The surface this binder covers lies on a bacterial CoA-binding domain-containing protein. It consists of an exposed β-strand, the loops at either end of it and parts of the nearby helices. Nothing here comes from a binding measurement: every structure and every outcome is a prediction.

Target sequence: MTEKPIDILKKVRSIAIVGISKNVEKDSYAVMQFLLENGYDVFPVNPNYKNELILGRKCSAYLNDIDENIDMVDIFRKKNLYTT

Starting binder, an 89-residue minibinder: MKKRYELVDVEIVDISFEELKELIRELFPDTADDVISFVKKNKDKVINLDKPEPKVLLLEDPDSLILILLLPSEGGKVRAIIYRYREIN

A model of the two together, with the target as the first chain:
């Protein structure tokens, strides 16, 4: 018996976005912007942007650096370009 | 969000916490250590049958999504419900 994802997702308030980009054309940026606009508490994570502001939120280097309770971790992976 | 997705697979497994760490290494190879640290920090929430606080992991690949719900199960195990989605366009 699977629980409905929509019922669990309705309770999500805090979301960490791992692999956030500062490039406004990237999906991770658009998702962070959308979630902030819809009232979610969003925590950007990327070692390359430690302590920088992204959409007004201070970026952490690692997920475990976030002291607040996180309901959901949203992880963005780059397309796999490994060919050798 | 403008992308459309279709559900292509659902898998439910009841696994030990050690097996959960191996699953994370398989699904999130680039971020495994950080994600494992996160679930360790929240271990009591994902194994507590009395007052469960489910955790959600979402993996966004270019053409697909994997949504993972982590819930408690009997015997101190974790129930991982794995939804796999493919982009429609």
């Amino acid at each position: 018996m699977t629980e409905k994802p929509i019922d669990i997702l309705k309770k999500v308030r805090s979301i960490a976005i791992v692999g956030i980009s500062k490039n406004v054309e990237k999906d991770s940026y658009a998702v962070m912007q959308f979630l902030l606009e819809n009232g979610y508490d969003v925590f950007p994570v990327n070692p390359n942007y430690k302590n920088e502001l992204i959409l007004g939120r201070k970026c952490s280097a690692y997920l475990n650096d976030i002291d607040e309770n996180i309901d959901m971790v949203d992880i963005f992976r780059k397309k796999n370009l490994y060919t050798t | 969000m403008k992308k459309r997705y279709e559900l292509v697979d659902v898998e439910i497994v009841d696994i030990s916490f050690e097996e959960l760490k191996e699953l994370i290494r398989e699904l999130f190879p680039d971020t495994a250590d950080d994600v494992i640290s996160f679930v360790k920090k929240n271990k009591d929430k994902v194994i507590n049958l009395d007052k469960p606080e489910p955790k959600v992991l979402l993996l966004e690949d270019p053409d697909s999504l994997i949504l993972i719900l982590l819930l408690p199960s009997e015997g101190g195990k974790v129930r991982a419900i794995i939804y796999r989605y493919r982009e429609i366009n």

The binder's second strand pairs with the target from Asp71 to Arg77, while its second helix lies against target Tyr62, Leu63 and Asn64. All substitutions are in the binder. Each variant is built on, and compared with, the best design so far, called the template.

Q: What does D61G, at the end of the second strand, do?

A: The variant is expected to bind about as well as the template, which stays. Binder Asp61 forms a salt bridge with target Arg77, whereas glycine makes no steady contact. This bridge appears to be dispensable.

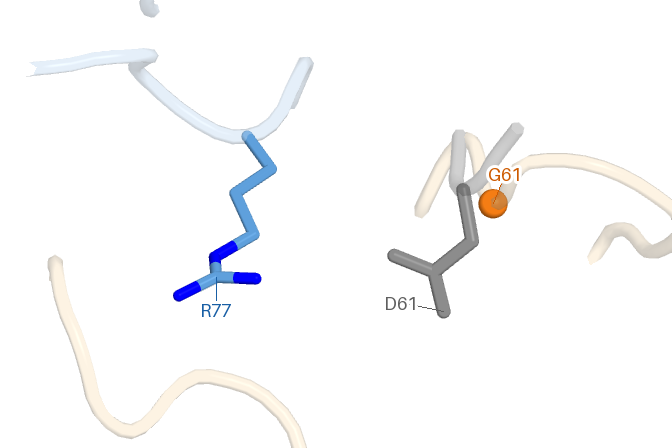
D61G near target Arg77, with the old side chain in gray, the new one in orange and target residues in blue. Each close-up shows one of several predicted models, with close polar atoms joined by dashes; some don't hold up in repeat predictions, and the text doesn't count them.

Q: How does F38Q+E60D, in the second helix and second strand, fare?

A: It is expected to be a much weaker binder and is dropped. In the template, binder Phe38 rests on target Leu63, Ile70 and Val73, and binder Glu60 lies against target Asp74 and Phe76. The variant cannot be placed reliably on the target. Polar glutamine plausibly suits that hydrophobic patch poorly, but the shorter acid at 60 may contribute.

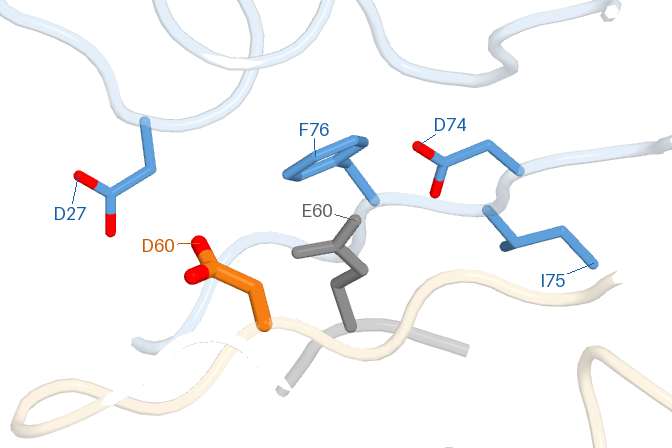
E60D with target Asp27, Asp74, Ile75 and Phe76.

Q: What about L27A+L59K, in the first helix and second strand?

A: A much weaker binder is expected, so the template stands. Binder Leu27 hydrogen-bonds through its backbone to target Arg77, and binder Leu59 sits against target Ile75 and Arg77. The pair removes hydrophobic bulk and adds a positive charge near that arginine. With no dependable model of the complex, the cause remains open.

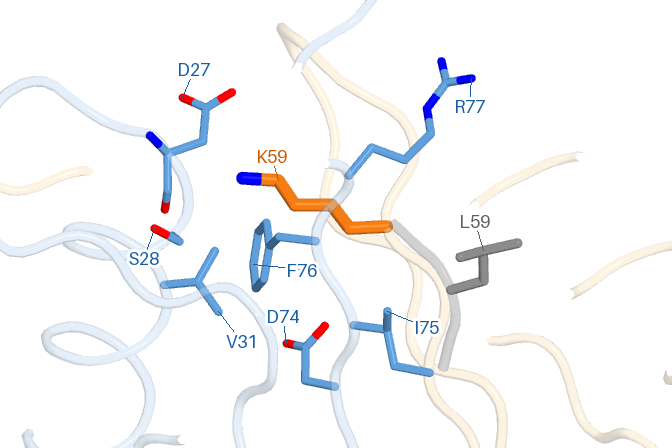
L59K among target residues including Ile75, Phe76 and Arg77.

Q: What follows from D34E+L58N, in the second helix and second strand?

A: This variant is also expected to be a far weaker binder and is set aside. Binder Asp34 touches target Tyr62 and Leu63 and hydrogen-bonds to the backbone of Leu63 and Asn64. Binder Leu58 lies on target Met72 and Asp74, its backbone paired with Val73 and Ile75. The variant's position is uncertain. Asparagine is polar and a poor strand former, which may matter here, though two residues change at once.

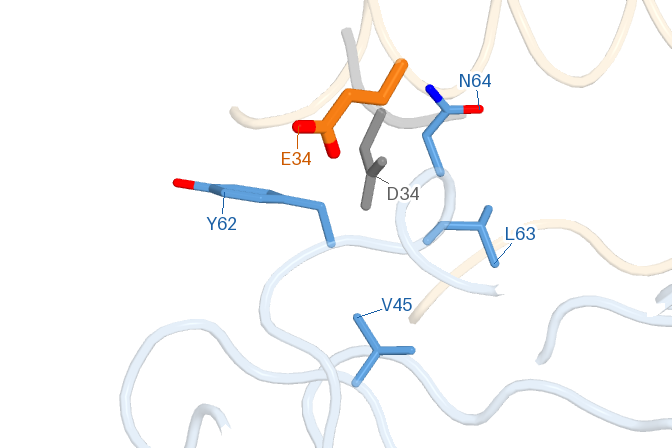
D34E near target Tyr62, Leu63 and Asn64, with the variant laid onto the earlier design's pose.

Q: How does K45R+L57Y, again in the second helix and second strand, compare?

A: It is expected to be a much weaker binder and is not kept. The hydrogen bond from binder Lys45 to target Asn69 becomes simple packing with arginine. Binder Tyr57 touches target Val73 as leucine does, but binder Ser37 leaves target Asn64. The larger side chains may shift the helix, although neither is tested alone.

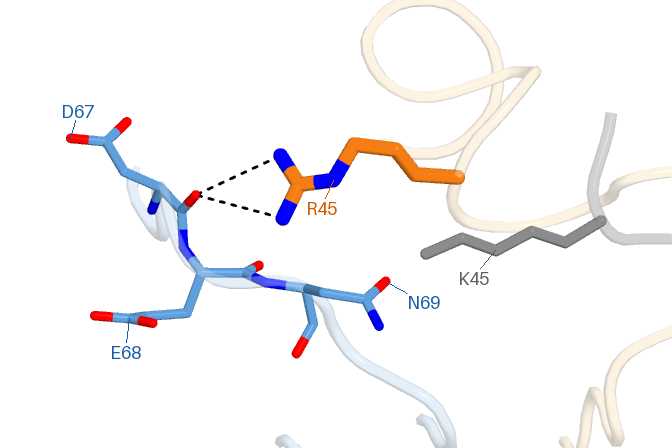
K45R beside target Asp67, Glu68 and Asn69, with the old binder laid onto the new pose.

Q: What happens with K55H+L58Y, both in the second strand?

A: The expectation is a far weaker binder, leaving the template in place. Binder Lys55 hydrogen-bonds to target Asn69 and the backbone of Ile70, and rests against Asp71. Histidine lacks its reach, and tyrosine at 58 puts a bulky ring in the middle of the paired strand. Either could explain why no convincing complex emerges.

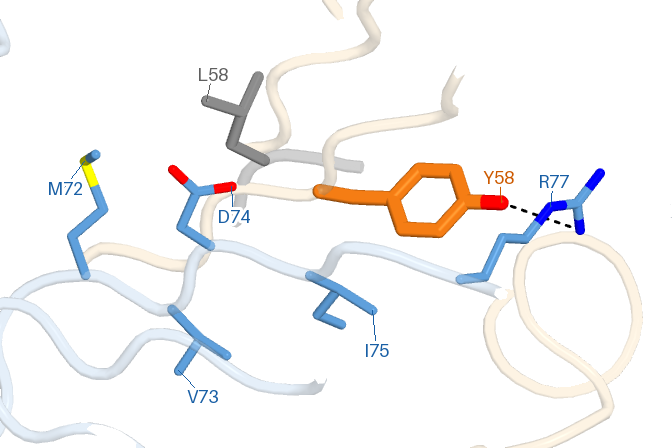
L58Y facing target Met72, Val73, Asp74, Ile75 and Arg77.

Q: And L58H on its own?

A: It is expected to be a much weaker binder and is discarded. Binder His58 retains leucine's backbone pairing and its packing on target Met72 and Asp74, and even adds a hydrogen bond to Asp74. The contacts do not explain the loss.

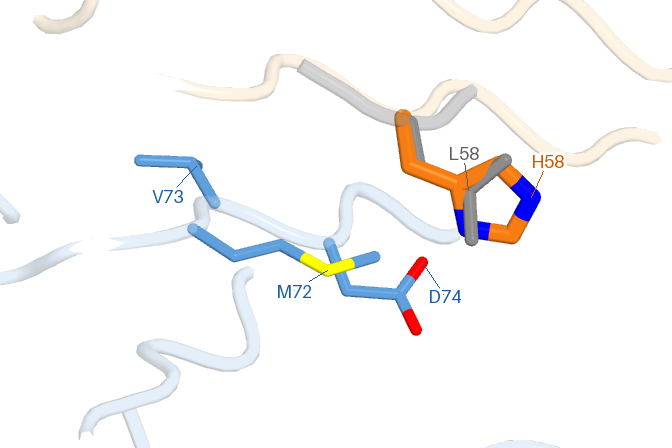
L58H with target Met72, Val73 and Asp74.

Q: What comes of D30E+I47T, in a loop and the second helix?

A: The variant is expected to be a stronger binder and becomes the template. Binder Asp30 has no steady target contact, while the longer glutamate just reaches target Arg77. Position 47 makes no lasting contact either way. Elsewhere, binder Leu71 gains packing on target Ile8, while binder Ile12 leaves target Thr2 and binder Tyr83 loses its hydrogen bond to the backbone of target Glu3. Charge attraction to Arg77 may help, but the credit belongs to the pair.

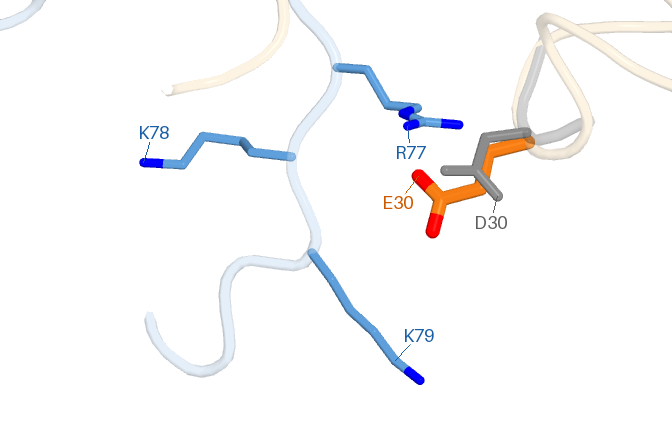
D30E near target Arg77, Lys78 and Lys79.

Q: What does E60S do in the second strand?

A: No real change in binding is expected, and Glu60 stays. Serine replaces the close approach of like charges between binder Glu60 and target Asp74 with a hydrogen bond. It preserves the packing on target Phe76 and the backbone pairing with Ile75 and Arg77. Relieving the repulsion is apparently not enough, at least with so small a side chain.

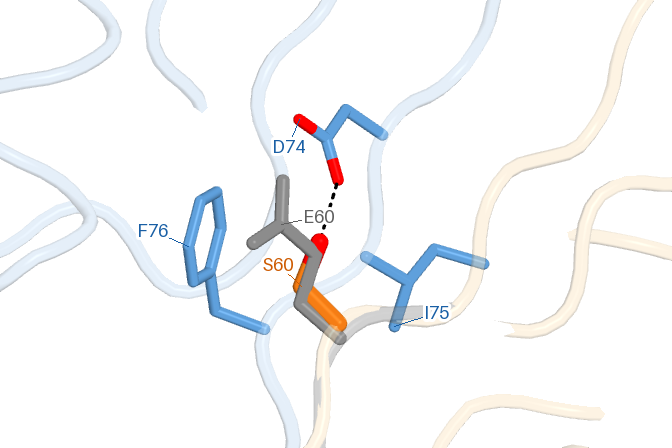
E60S with target Asp74, Ile75 and Phe76.

Q: How does K2R, near the binder's N-terminus, turn out?

A: It is expected to be neither a stronger nor a weaker binder, and is not adopted. Binder Arg2 reaches target Phe34, where lysine has no steady partner. This contact at the edge of the interface seems to add little.

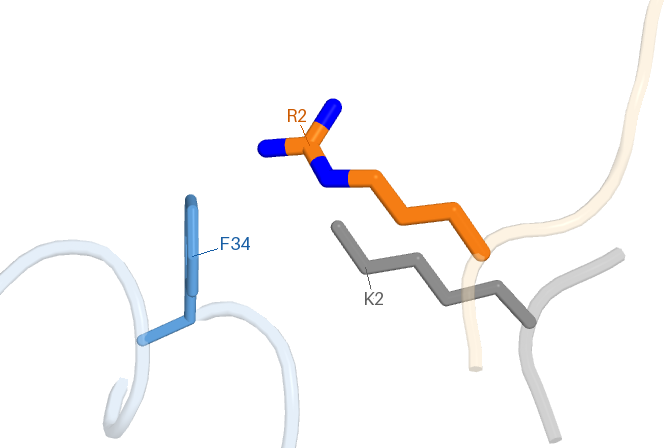
K2R beside target Phe34.

Q: What is the effect of K55P, at the start of the second strand?

A: A far weaker binder is expected, and Lys55 is retained. Proline loses the hydrogen bonds to target Asn69 and Ile70 and only grazes Asp71. Binder Ser37 and Leu71 also come away from the target. The lysine probably anchors this end of the strand, though proline's constrained backbone could do harm of its own.

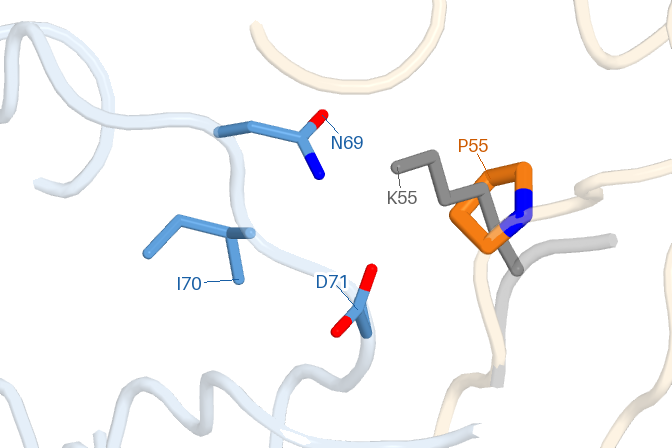
K55P with target Asn69, Ile70 and Asp71.

Q: What about E60R in the second strand?

A: This variant is expected to be a stronger binder and takes over as the template. Where binder Glu60 faces a like charge, arginine forms a salt bridge with target Asp74. It keeps the backbone pairing and the packing on target Phe76, and extends to target Val31. Since serine makes no difference, the gain likely comes from opposite charge, longer reach or both.

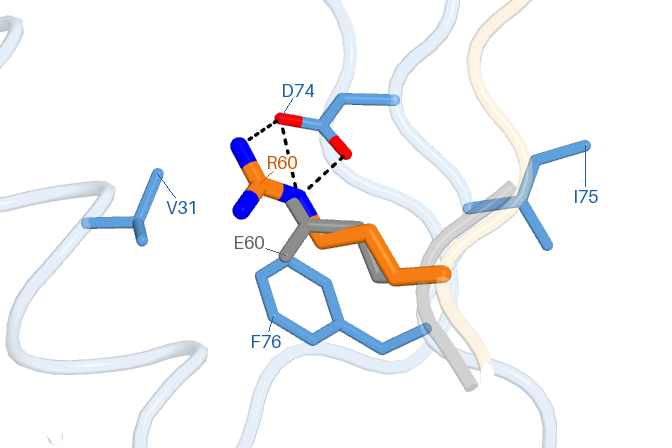
E60R with target Val31, Asp74, Ile75 and Phe76.

Q: How does P54A+R79A, in a loop and the fourth strand, fare?

A: It is expected to be a much weaker binder, so it goes no further. Binder Ala54 still touches target Ile8 as proline does, and position 79 loses only a faint contact with target Thr2. These small changes do not account for the outcome. Proline might hold the loop in shape ahead of the paired strand, but that is untested.

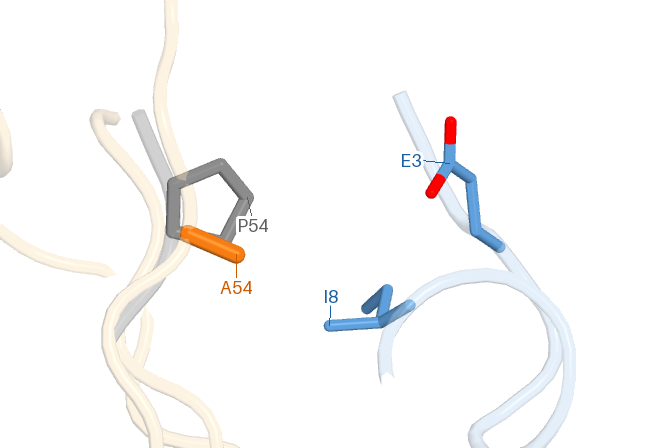
P54A near target Glu3 and Ile8.

Q: What results from L59R+L69Y, in the second and third strands?

A: Binding is expected to stay about level, and the template is unchanged. Binder Arg59 gives up leucine's packing on target Ile75 and brings a like charge close to target Arg77. Binder Tyr69 keeps leucine's contact with target Ile8 but not Pro5. Meanwhile, binder Tyr83 gains contacts with target Glu3 and Ile8, and binder Leu27 loses its bond to Arg77. These and other shifts may cancel out.

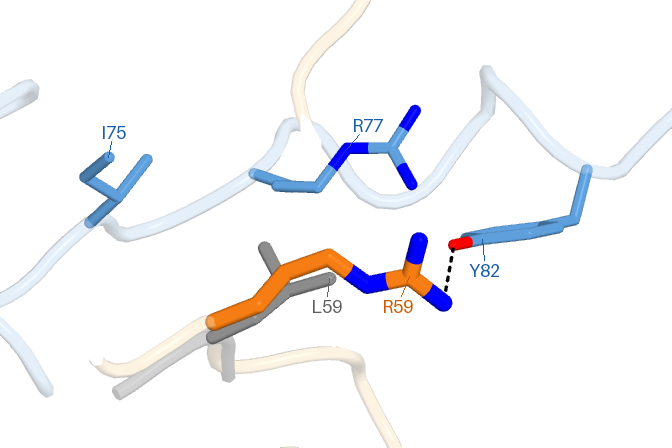
L59R with target Ile75, Arg77 and Tyr82.

Q: What happens with D34Y+K55H, in the second helix and second strand?

A: The pair is expected to give a much weaker binder and is rejected. Binder Tyr34 touches target Val18, abandoning aspartate's contacts with Tyr62 and Leu63. Binder His55 merely brushes target Ile70 and Asp71, without lysine's hydrogen bonds. Binder Leu27, Phe28 and Leu59 lose contacts too, suggesting a wider disturbance that cannot be assigned to either substitution.

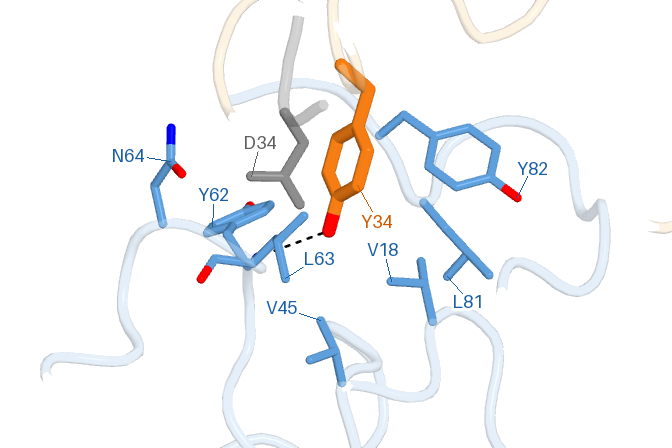
D34Y among target residues including Val18, Tyr62, Leu63 and Asn64.

Q: How does Y83F+E87R, both in the fourth strand, compare?

A: A stronger binder is expected, and this becomes the new template. Binder Phe83 rests on target Pro5 just as tyrosine does, and position 87 has no steady target contact before or after. The contacts leave the gain unexplained. A less polar ring or a more positive binder could help, but the two effects are not separated.

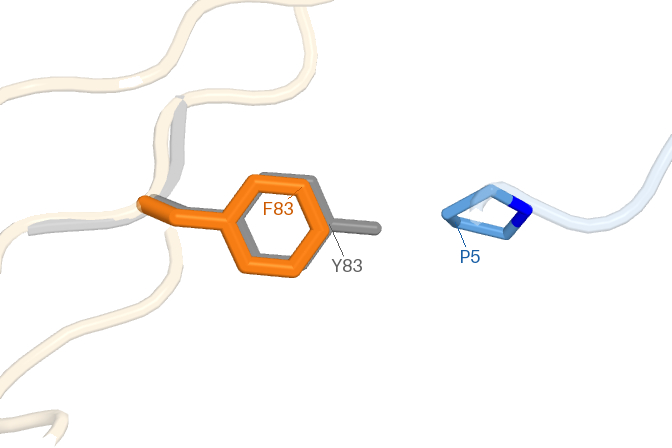
Y83F against target Pro5.

Q: What does S37E+L58H, in the second helix and second strand, do?

A: The variant is expected to bind much like the template, which is kept. Binder Glu37 touches target Asn64 as serine does, and binder His58 again adds a hydrogen bond to target Asp74. Binder Lys41 trades its bond to the backbone of target Ile66 for packing on Asn64. Given the large predicted loss from L58H earlier, histidine's effect seems to depend on context, whether Glu37 or the substitutions adopted since.

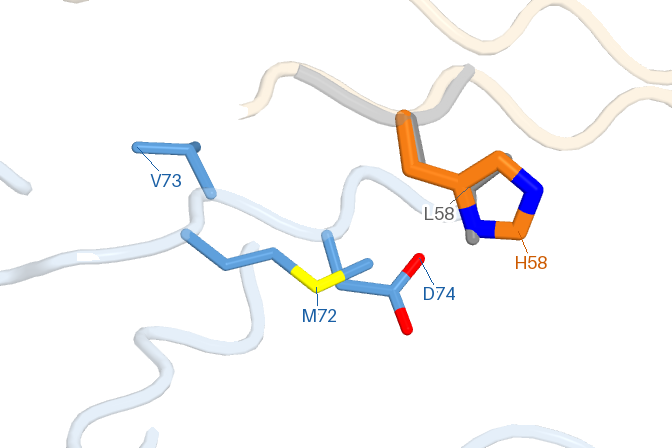
L58H beside target Met72, Val73 and Asp74.

Q: And S37A, in the second helix?

A: It is expected to be an equally good binder, and the template keeps serine. Binder Ala37 maintains the packing on target Asn64, so the hydroxyl appears unnecessary.

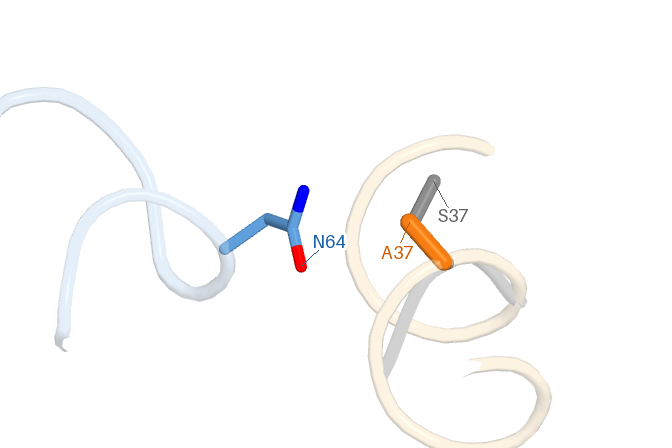
S37A next to target Asn64.

Q: What is the effect of D34E alone, in the second helix?

A: Little difference in binding is expected, and Asp34 remains. Binder Glu34 preserves the packing on target Tyr62 and Leu63 and still hydrogen-bonds with Leu63 and Asn64, although binder Ser37 loses touch with Asn64. This points to L58N as the likelier problem in D34E+L58N, with the caveat that the templates differ.

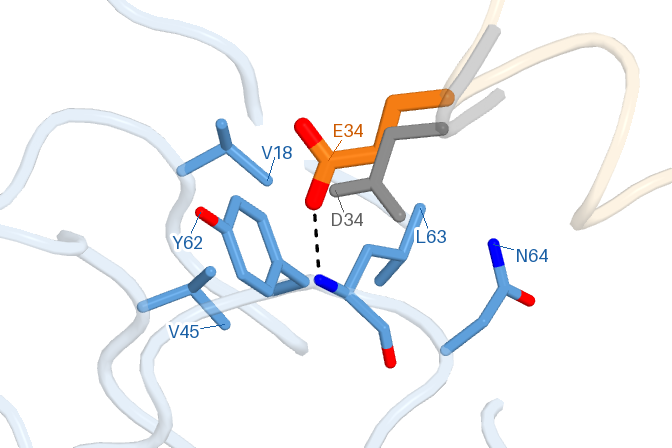
D34E with target Val18, Val45, Tyr62, Leu63 and Asn64.

The best design overall carries D30E+I47T+E60R+Y83F+E87R. It is expected to be a much stronger binder than the starting design, and its interface is modelled with confidence.

Final sequence: MKKRYELVDVEIVDISFEELKELIRELFPETADDVISFVKKNKDKVTNLDKPEPKVLLLRDPDSLILILLLPSEGGKVRAIIFRYRRIN

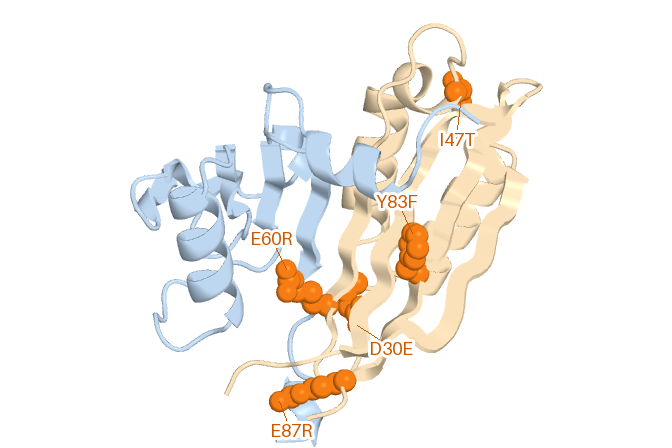
The final complex, with the target in pale blue, the binder in pale orange and the side chains that differ from the start as orange spheres.

The predictions favor a binder strand whose positions 56, 58 and 60 pair backbone to backbone with the target from Asp71 to Arg77. Hydrophobic residues line it: binder Val56 on target Leu9 and Met72, Leu57 on Val73, and Leu58 on Met72. Leucine is the safest choice at 58, as histidine is tolerated in only one setting. The best-isolated gain is binder Arg60, long and positive opposite target Asp74. At the strand's other end, binder Lys55 hydrogen-bonds to target Asn69 and Ile70.

Around the strand, the favored design keeps binder Phe38 on the hydrophobic patch of target Leu63, Ile70 and Val73, and an acid of either length at 34 beside target Leu63 and Asn64. Binder Phe83 covers target Pro5, and binder Glu30 forms a salt bridge with target Arg77 in the final model, though each arrives with a second substitution. Binder positions 2, 37 and 61 look more forgiving.

The predictions argue most directly against proline at binder position 55. They also advise caution with histidine at 55, glutamine at 38, tyrosine at 34 or 57, asparagine or tyrosine at 58, and the pairs L27A+L59K and P54A+R79A, although that evidence comes only from double substitutions.